Engineer: This site on a DUF7282 domain-containing protein from Halomonas is mostly loops, so a binder has to cover prolines and other nonpolar side chains while also satisfying exposed backbone and a few charges. The starting design is a helical minibinder of 73 residues.

Target: MMLRYSLAAAALTFGLAGTAAAQSLEVSAQSAGDTATVDAVDVDEAAFVVVHESDAEGNIVAPASIGHAAVAAGVETAIRIPLEREVTAGERLFVMLHRDSGEPGVYEFGPGSVDVDPPMIREGKPVVRPVPVQ

Starting binder: SFEFLKELSPEDRKIYLEMLEEVKKKMKTESVEVLKEEAREYFKKNVEDPEMAQFLLEKMHQFILNEAINNNQ

Predicted starting complex, target first:
């Protein structure tokens, strides 16, 4: 009689191992102009969505960037990022997540300052989308 | 790009290239974060000018990021 209750209680207990939310960053090809658009982000902490340029070899330019937007933990969609210059068809951009580790909502990563708001790293790799400008 | 290497003293260029070889060896097994900190400590120890050490760190960090990105592509 008593063992049946113990088994029933154990059967109702669901073990939730590993509830870490997957980070996601969804970015489409960009239009030429002075604004980048990001379709969606899903982050488990406050972050920045940051637009880095490519160099002549098509590699990311860092620590410098040309625009950013702060995002809260959770899901944000249809994010518009003002850029400090116009981008043109044929360019390649890198849209990267950075942690918000310094002053909340203030992006402080850049030349001379690479320890605050660093690239968001998951499984040893940056969370990034290379995208073309059309 | 490695164009900046031409602007370095022979001593600083050697230090950068030594660390670059270590990074290339370790990239299979170490994360971007670990490699960045190893490079920081190497340049801090071996580069006399702190501003130059910071510059070399930023160049190495950019290289590490690019290698991590290209291996995802």
């Amino acid at each position: 009689m008593m063992l049946r209750y113990s088994l029933a209680a154990a059967a109702l207990t669901f073990g939730l191992a590993g509830t870490a939310a997957a980070q996601s960053l969804e970015v489409s090809a960009q239009s030429a102009g002075d604004t980048a658009t990001v379709d969606a982000v899903d982050v488990d902490e406050a972050a920045f969505v940051v637009v880095h340029e490519s160099d002549a070899e098509g590699n990311i330019v860092a620590p410098a960037s040309i625009g950013h937007a702060a995002v809260a933990a959770g899901v944000e969609t249809a994010i518009r990022i003002p850029l400090e210059r116009e981008v043109t068809a044929g360019e390649r951009l890198f849209v990267m997540l950075h942690r918000d580790s310094g002053e909340p909502g203030v992006y402080e990563f850049g030349p001379g300052s690479v320890d605050v708001d660093p690239p968001m790293i998951r499984e040893g790799k940056p969370v990034v989308r290379p995208v073309p400008v059309q | 790009s490695f164009e900046f290497l031409k602007e370095l003293s022979p001593e600083d260029r050697k230090i950068y290239l030594e660390m670059l070889e270590e990074v290339k060896k370790k990239m299979k097994t170490e994360s971007v974060e670990v490699l960045k900190e190893e490079a920081r400590e190497y340049f801090k120890k071996n580069v006399e000018d702190p501003e130059m050490a910071q510059f070399l760190l930023e160049k190495m960090h950019q290289f590490i990021l690019n290698e991590a990105i290209n291996n995802n592509q």

Analyst: All the structures and binding effects here are computed, and none is measured. Each mutant of the binder is compared with the working design, the best one so far.

Engineer: What does glutamine 62 to tyrosine do?

Analyst: Predicted binding is much weaker. The binder's Gln62, on helix 4, hydrogen-bonds to the backbone of target Ala62. Tyrosine loses that bond and only grazes the loop, so its ring seems to offer little in return.

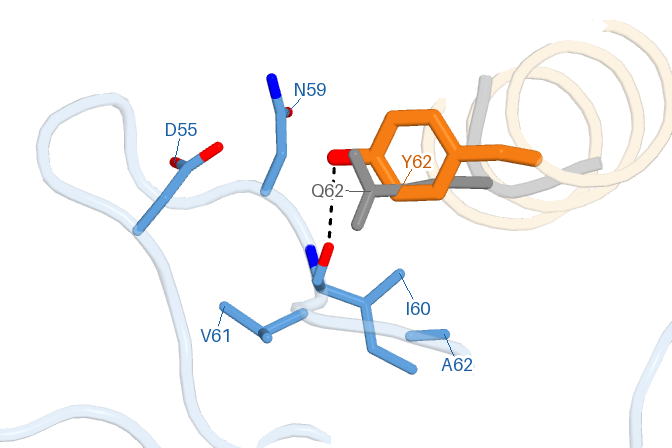
Glutamine 62 to tyrosine near target Ile60 and Ala62, with the old side chain gray, the new one orange and target residues blue. Each close-up shows one of several predicted models, with close polar atoms joined by dashes; some don't hold up in repeat predictions, and the text doesn't count them.

Engineer: And glutamate 58 to valine, on the same helix?

Analyst: It greatly weakens predicted binding. Glu58 lies against target Pro63, Pro111 and Val114 and hydrogen-bonds to the Gly112 backbone. Valine, short and nonpolar, keeps only Pro63, and the binder's Gln62 loses its hydrogen bond too.

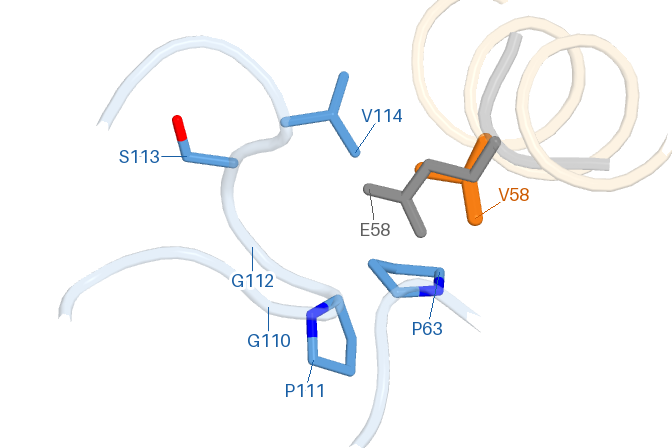
Glutamate 58 to valine, with target Pro63, Pro111, Gly112 and Val114.

Engineer: What about lysine 36 to glycine, on helix 3?

Analyst: Predicted binding is far weaker. Lys36 rests on target Val114, hydrogen-bonds to its backbone and forms a salt bridge with Asp115. Glycine does none of this and may also loosen the helix.

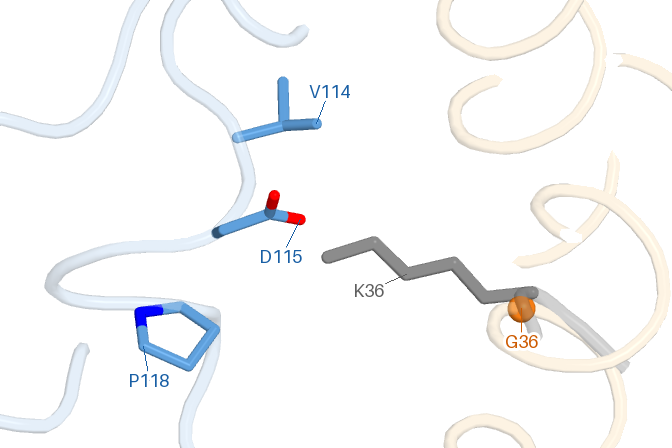
Lysine 36 to glycine, beside target Val114 and Asp115.

Engineer: Suppose we combine lysine 36 to alanine, glutamate 37 to histidine and leucine 65 to valine?

Analyst: Binding is predicted to be much weaker, with no reliable placement of the binder. Alanine cannot pair with target Asp115, and valine may fall short of target Pro119 and Pro126, which Leu65 covers. Removing Glu37's like charge near Asp115 does not rescue the combination.

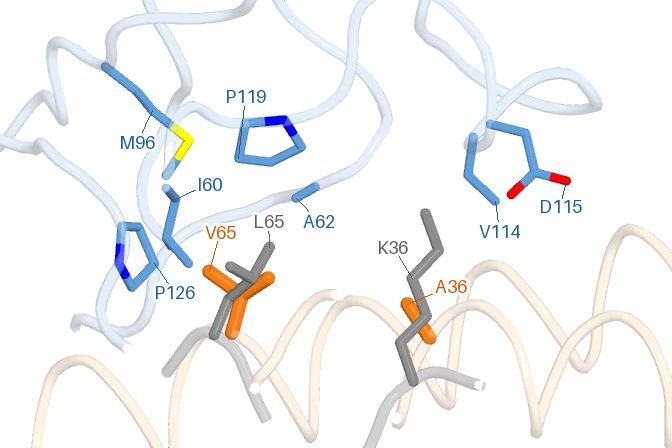
Leucine 65 to valine and lysine 36 to alanine, with target Asp115, Pro119 and Pro126.

Engineer: How about valine 32 to alanine, glutamine 62 to glutamate and asparagine 72 to glutamine?

Analyst: This mutant has weaker predicted binding. Ala32 and Glu62 keep the bonds to the target backbone, and Gln72 trades a hydrogen bond with target Lys125 for one with the Pro126 backbone. However, binder positions 32 and 33 both lose contact with target Ile121, a plausible cost.

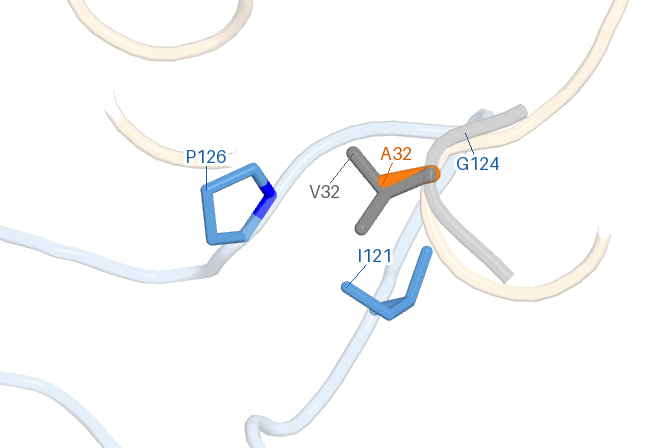
Valine 32 to alanine, near target Ile121 and Gly124.

Engineer: What happens with histidine 61 to tryptophan?

Analyst: Predicted binding is about the same. The larger ring on helix 4 stays on target Pro119 and exchanges Phe109 for Val114, while the binder's Lys36 loses its packing there. The trade appears even, and His61 stays.

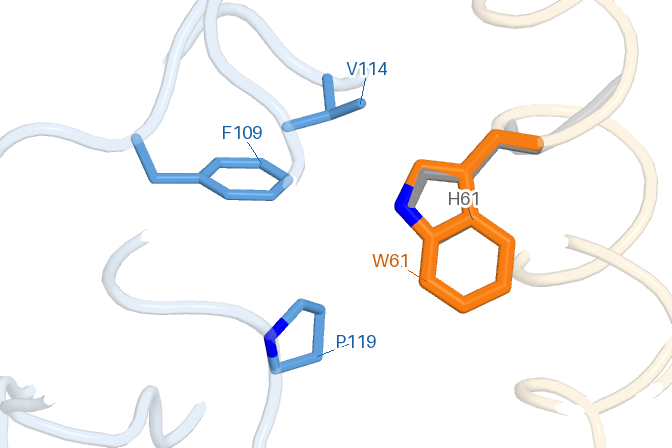
Histidine 61 to tryptophan near target Phe109, Val114 and Pro119, with the old binder overlaid on the new pose.

Engineer: And glutamate 58 to aspartate?

Analyst: Predicted binding weakens. Aspartate keeps the charge, the contacts with target Pro63 and Pro111 and the Gly112 bond, but misses Val114. The binder's Val32, Lys36 and His61 also lose contacts, suggesting that side-chain length matters here.

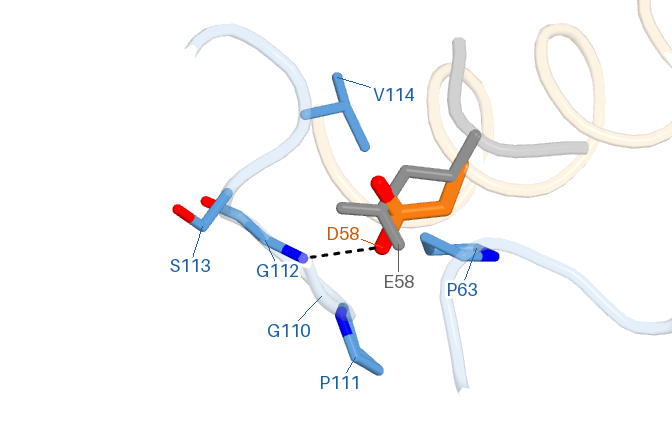
Glutamate 58 to aspartate, with target Pro63, Pro111, Gly112 and Val114.

Engineer: What if glutamate 58 to aspartate comes with glutamate 33 to asparagine and arginine 40 to glutamine?

Analyst: Then predicted binding is much weaker. Arg40's salt bridge to target Asp115 becomes a hydrogen bond, Asn33 only brushes target Ile121, and Asp58 misses target Pro111 and Val114. Losses on both helices probably add up.

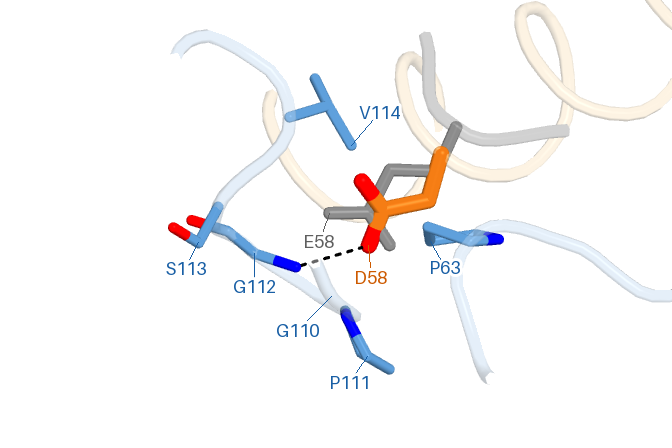
Glutamate 58 to aspartate in the triple mutant, near target Pro63 and Gly112.

Engineer: Take glutamate 58 to phenylalanine, asparagine 66 to tyrosine and alanine 68 to phenylalanine.

Analyst: Far weaker binding is predicted, and the bound arrangement is uncertain. In the working design, Glu58 and Asn66 hydrogen-bond to the target backbone at Gly112 and Ile60, and Ala68 sits against target Pro126. The rings may break those bonds and crowd helix 4, though none can be blamed individually.

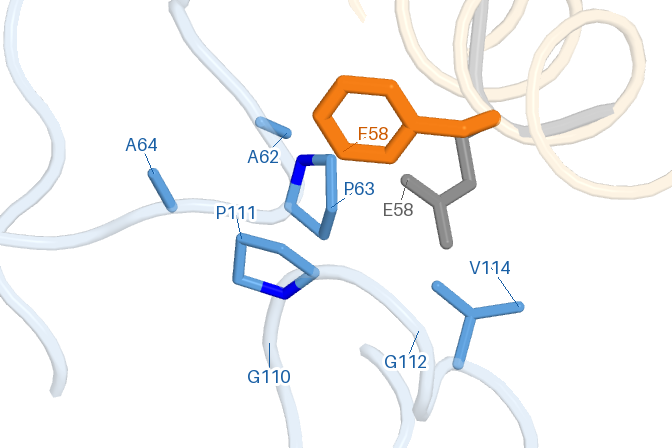
Glutamate 58 to phenylalanine, overlaid on the earlier design's pose near target Pro63 and Gly112.

Engineer: What of glutamate 33 to aspartate, histidine 61 to threonine and glutamine 62 to glycine?

Analyst: Together they make predicted binding weaker. Asp33 has no lasting contact here, Thr61 gives up the ring's packing against target Phe109 and Pro119, and Gly62 loses the bond to target Ala62. The smaller residues seem to leave this surface poorly covered.

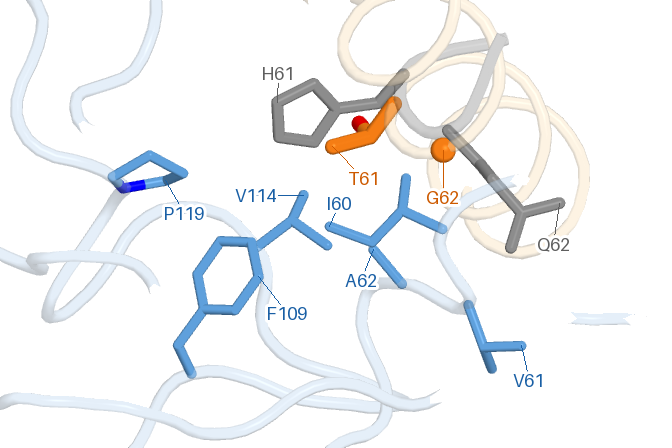
Histidine 61 to threonine and glutamine 62 to glycine, with target Ala62, Phe109 and Pro119.

Engineer: And serine 1 to lysine, glutamine 54 to threonine and glutamine 73 to tryptophan?

Analyst: Predicted binding is much weaker. The original residues have little contact to lose, Trp73 gains packing against target Lys125, and the binder's Gln62 shifts its bond from target Ala62 to Ile60. These contacts do not explain so large a drop.

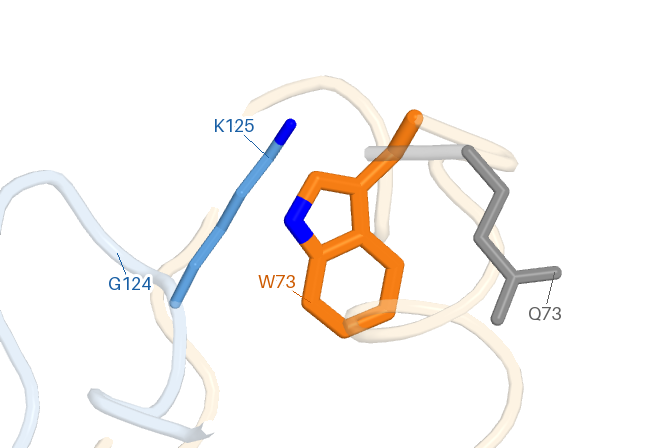
Glutamine 73 to tryptophan near target Gly124 and Lys125, with the old binder overlaid on the new pose.

Engineer: What does asparagine 72 to phenylalanine do in the binder's tail?

Analyst: It leaves predicted binding essentially unchanged. The ring lies against target Lys125 without asparagine's hydrogen bond, and the binder's Val32 loses its backbone bond to target Gly124. Nonpolar contact may compensate, but the mutation is not kept.

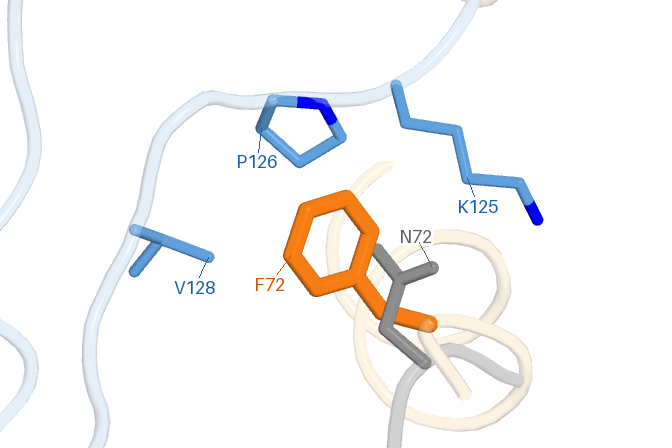
Asparagine 72 to phenylalanine, with target Lys125, Pro126 and Val128.

Engineer: How do glutamate 33 to arginine, lysine 36 to glycine and leucine 65 to isoleucine fare?

Analyst: Predicted binding is far weaker, and no dependable pose emerges. Glycine at binder position 36 is already very costly alone, so it could account for this, leaving the other mutations' effects unknown.

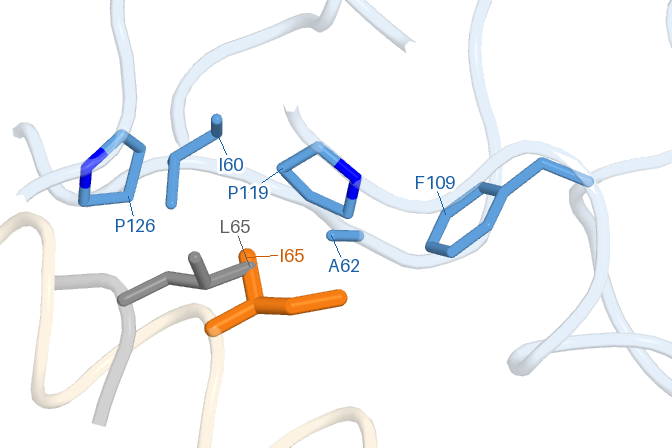
Leucine 65 to isoleucine, near target Pro119 and Pro126.

Engineer: And glutamate 33 to aspartate by itself?

Analyst: Predicted binding is stronger, and this becomes the working design. Both side chains lie against target Ile121 from helix 3, so the contacts do not explain the gain. The same mutation appears in an earlier losing trio, showing how a combination can hide a useful change.

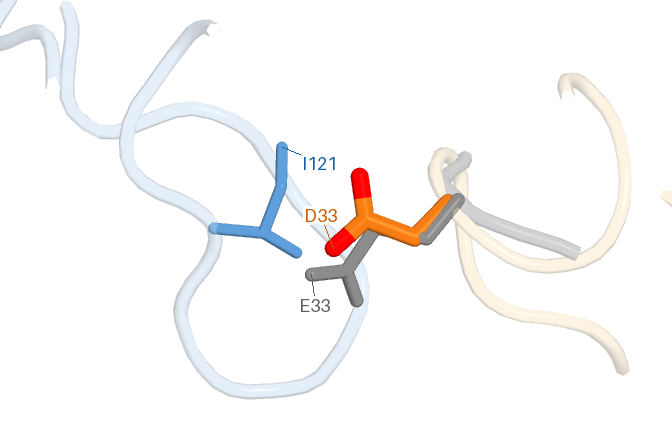
Glutamate 33 to aspartate, beside target Ile121.

Engineer: With Asp33 in the binder, what does glutamate 58 to aspartate do?

Analyst: Again, predicted binding is weaker. Aspartate holds the bond to target Gly112 but loses Val114. New contacts from the binder's Gln54 and Leu57 to that loop apparently cannot replace glutamate's reach, so Glu58 stays.

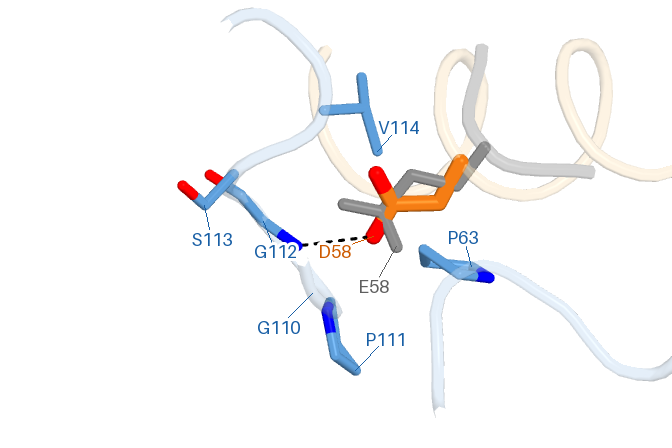
Glutamate 58 to aspartate, with target Pro63, Gly112 and Val114.

Engineer: What about glutamate 7 to aspartate, methionine 27 to isoleucine and asparagine 72 to methionine?

Analyst: They strengthen predicted binding, and all are carried forward. Asn72 only skims target Lys125 in the Asp33 design, whereas flexible, nonpolar Met72 lies across Lys125, Pro126 and Val128. On helix 2, Ile27 gains a hydrogen bond from its backbone to target Lys125, while Asp7, on helix 1, makes no steady contact. Met72 and Ile27 may each help, but neither is isolated.

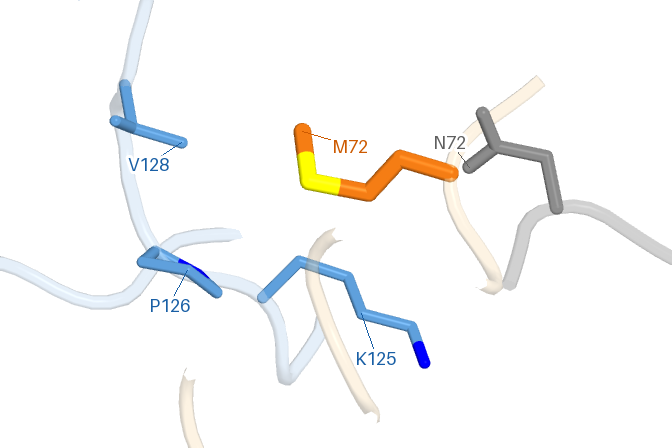
Asparagine 72 to methionine, with target Lys125, Pro126 and Val128.

Engineer: And asparagine 70 to lysine?

Analyst: There is no real change in predicted binding. Either residue on helix 4 merely grazes target Asn59, so the added charge probably has little to act on. Asn70 stays.

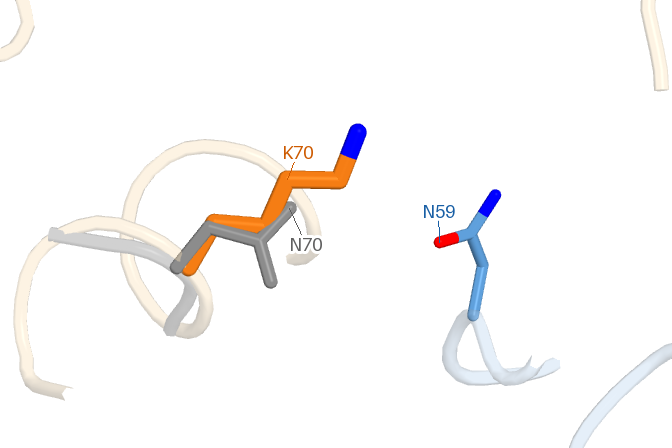
Asparagine 70 to lysine, near target Asn59.

Engineer: Which design is best overall?

Analyst: The one carrying Asp7, Ile27, Asp33 and Met72. Its predicted binding is stronger than the starting design's, and its interface is modelled with confidence.

Final binder: SFEFLKDLSPEDRKIYLEMLEEVKKKIKTESVDVLKEEAREYFKKNVEDPEMAQFLLEKMHQFILNEAINNMQ

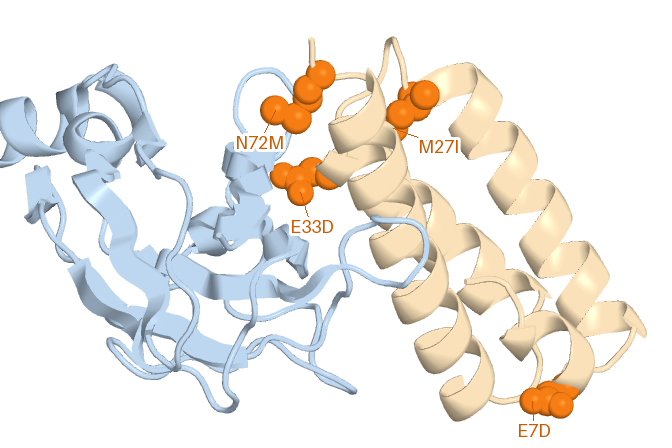
The whole final complex, with the target pale blue, the binder pale orange and side chains that differ from the start as orange spheres.

Engineer: So what does this target want from a binder?

Analyst: The predictions favor long polar side chains that reach its loops: binder Lys36 at target Val114 and Asp115, binder Glu58 at target Gly112 and Val114, and binder Gln62 beside target Ala62. Single mutations support each, as they do aspartate at 33 and either histidine or tryptophan at 61.

With less direct support, the models favor binder Arg40 paired with target Asp115 and binder Asn66 bonded to the target's Ile60 backbone. They also place the binder's nonpolar Val32, Leu65, Ala68, Ile69 and Met72 over the surface around target Ile121, Pro119, Pro126 and Val128. They disfavor glycine at binder position 36, shorter side chains at 58, tyrosine at 62, and aromatic rings introduced together at 58, 66 and 68.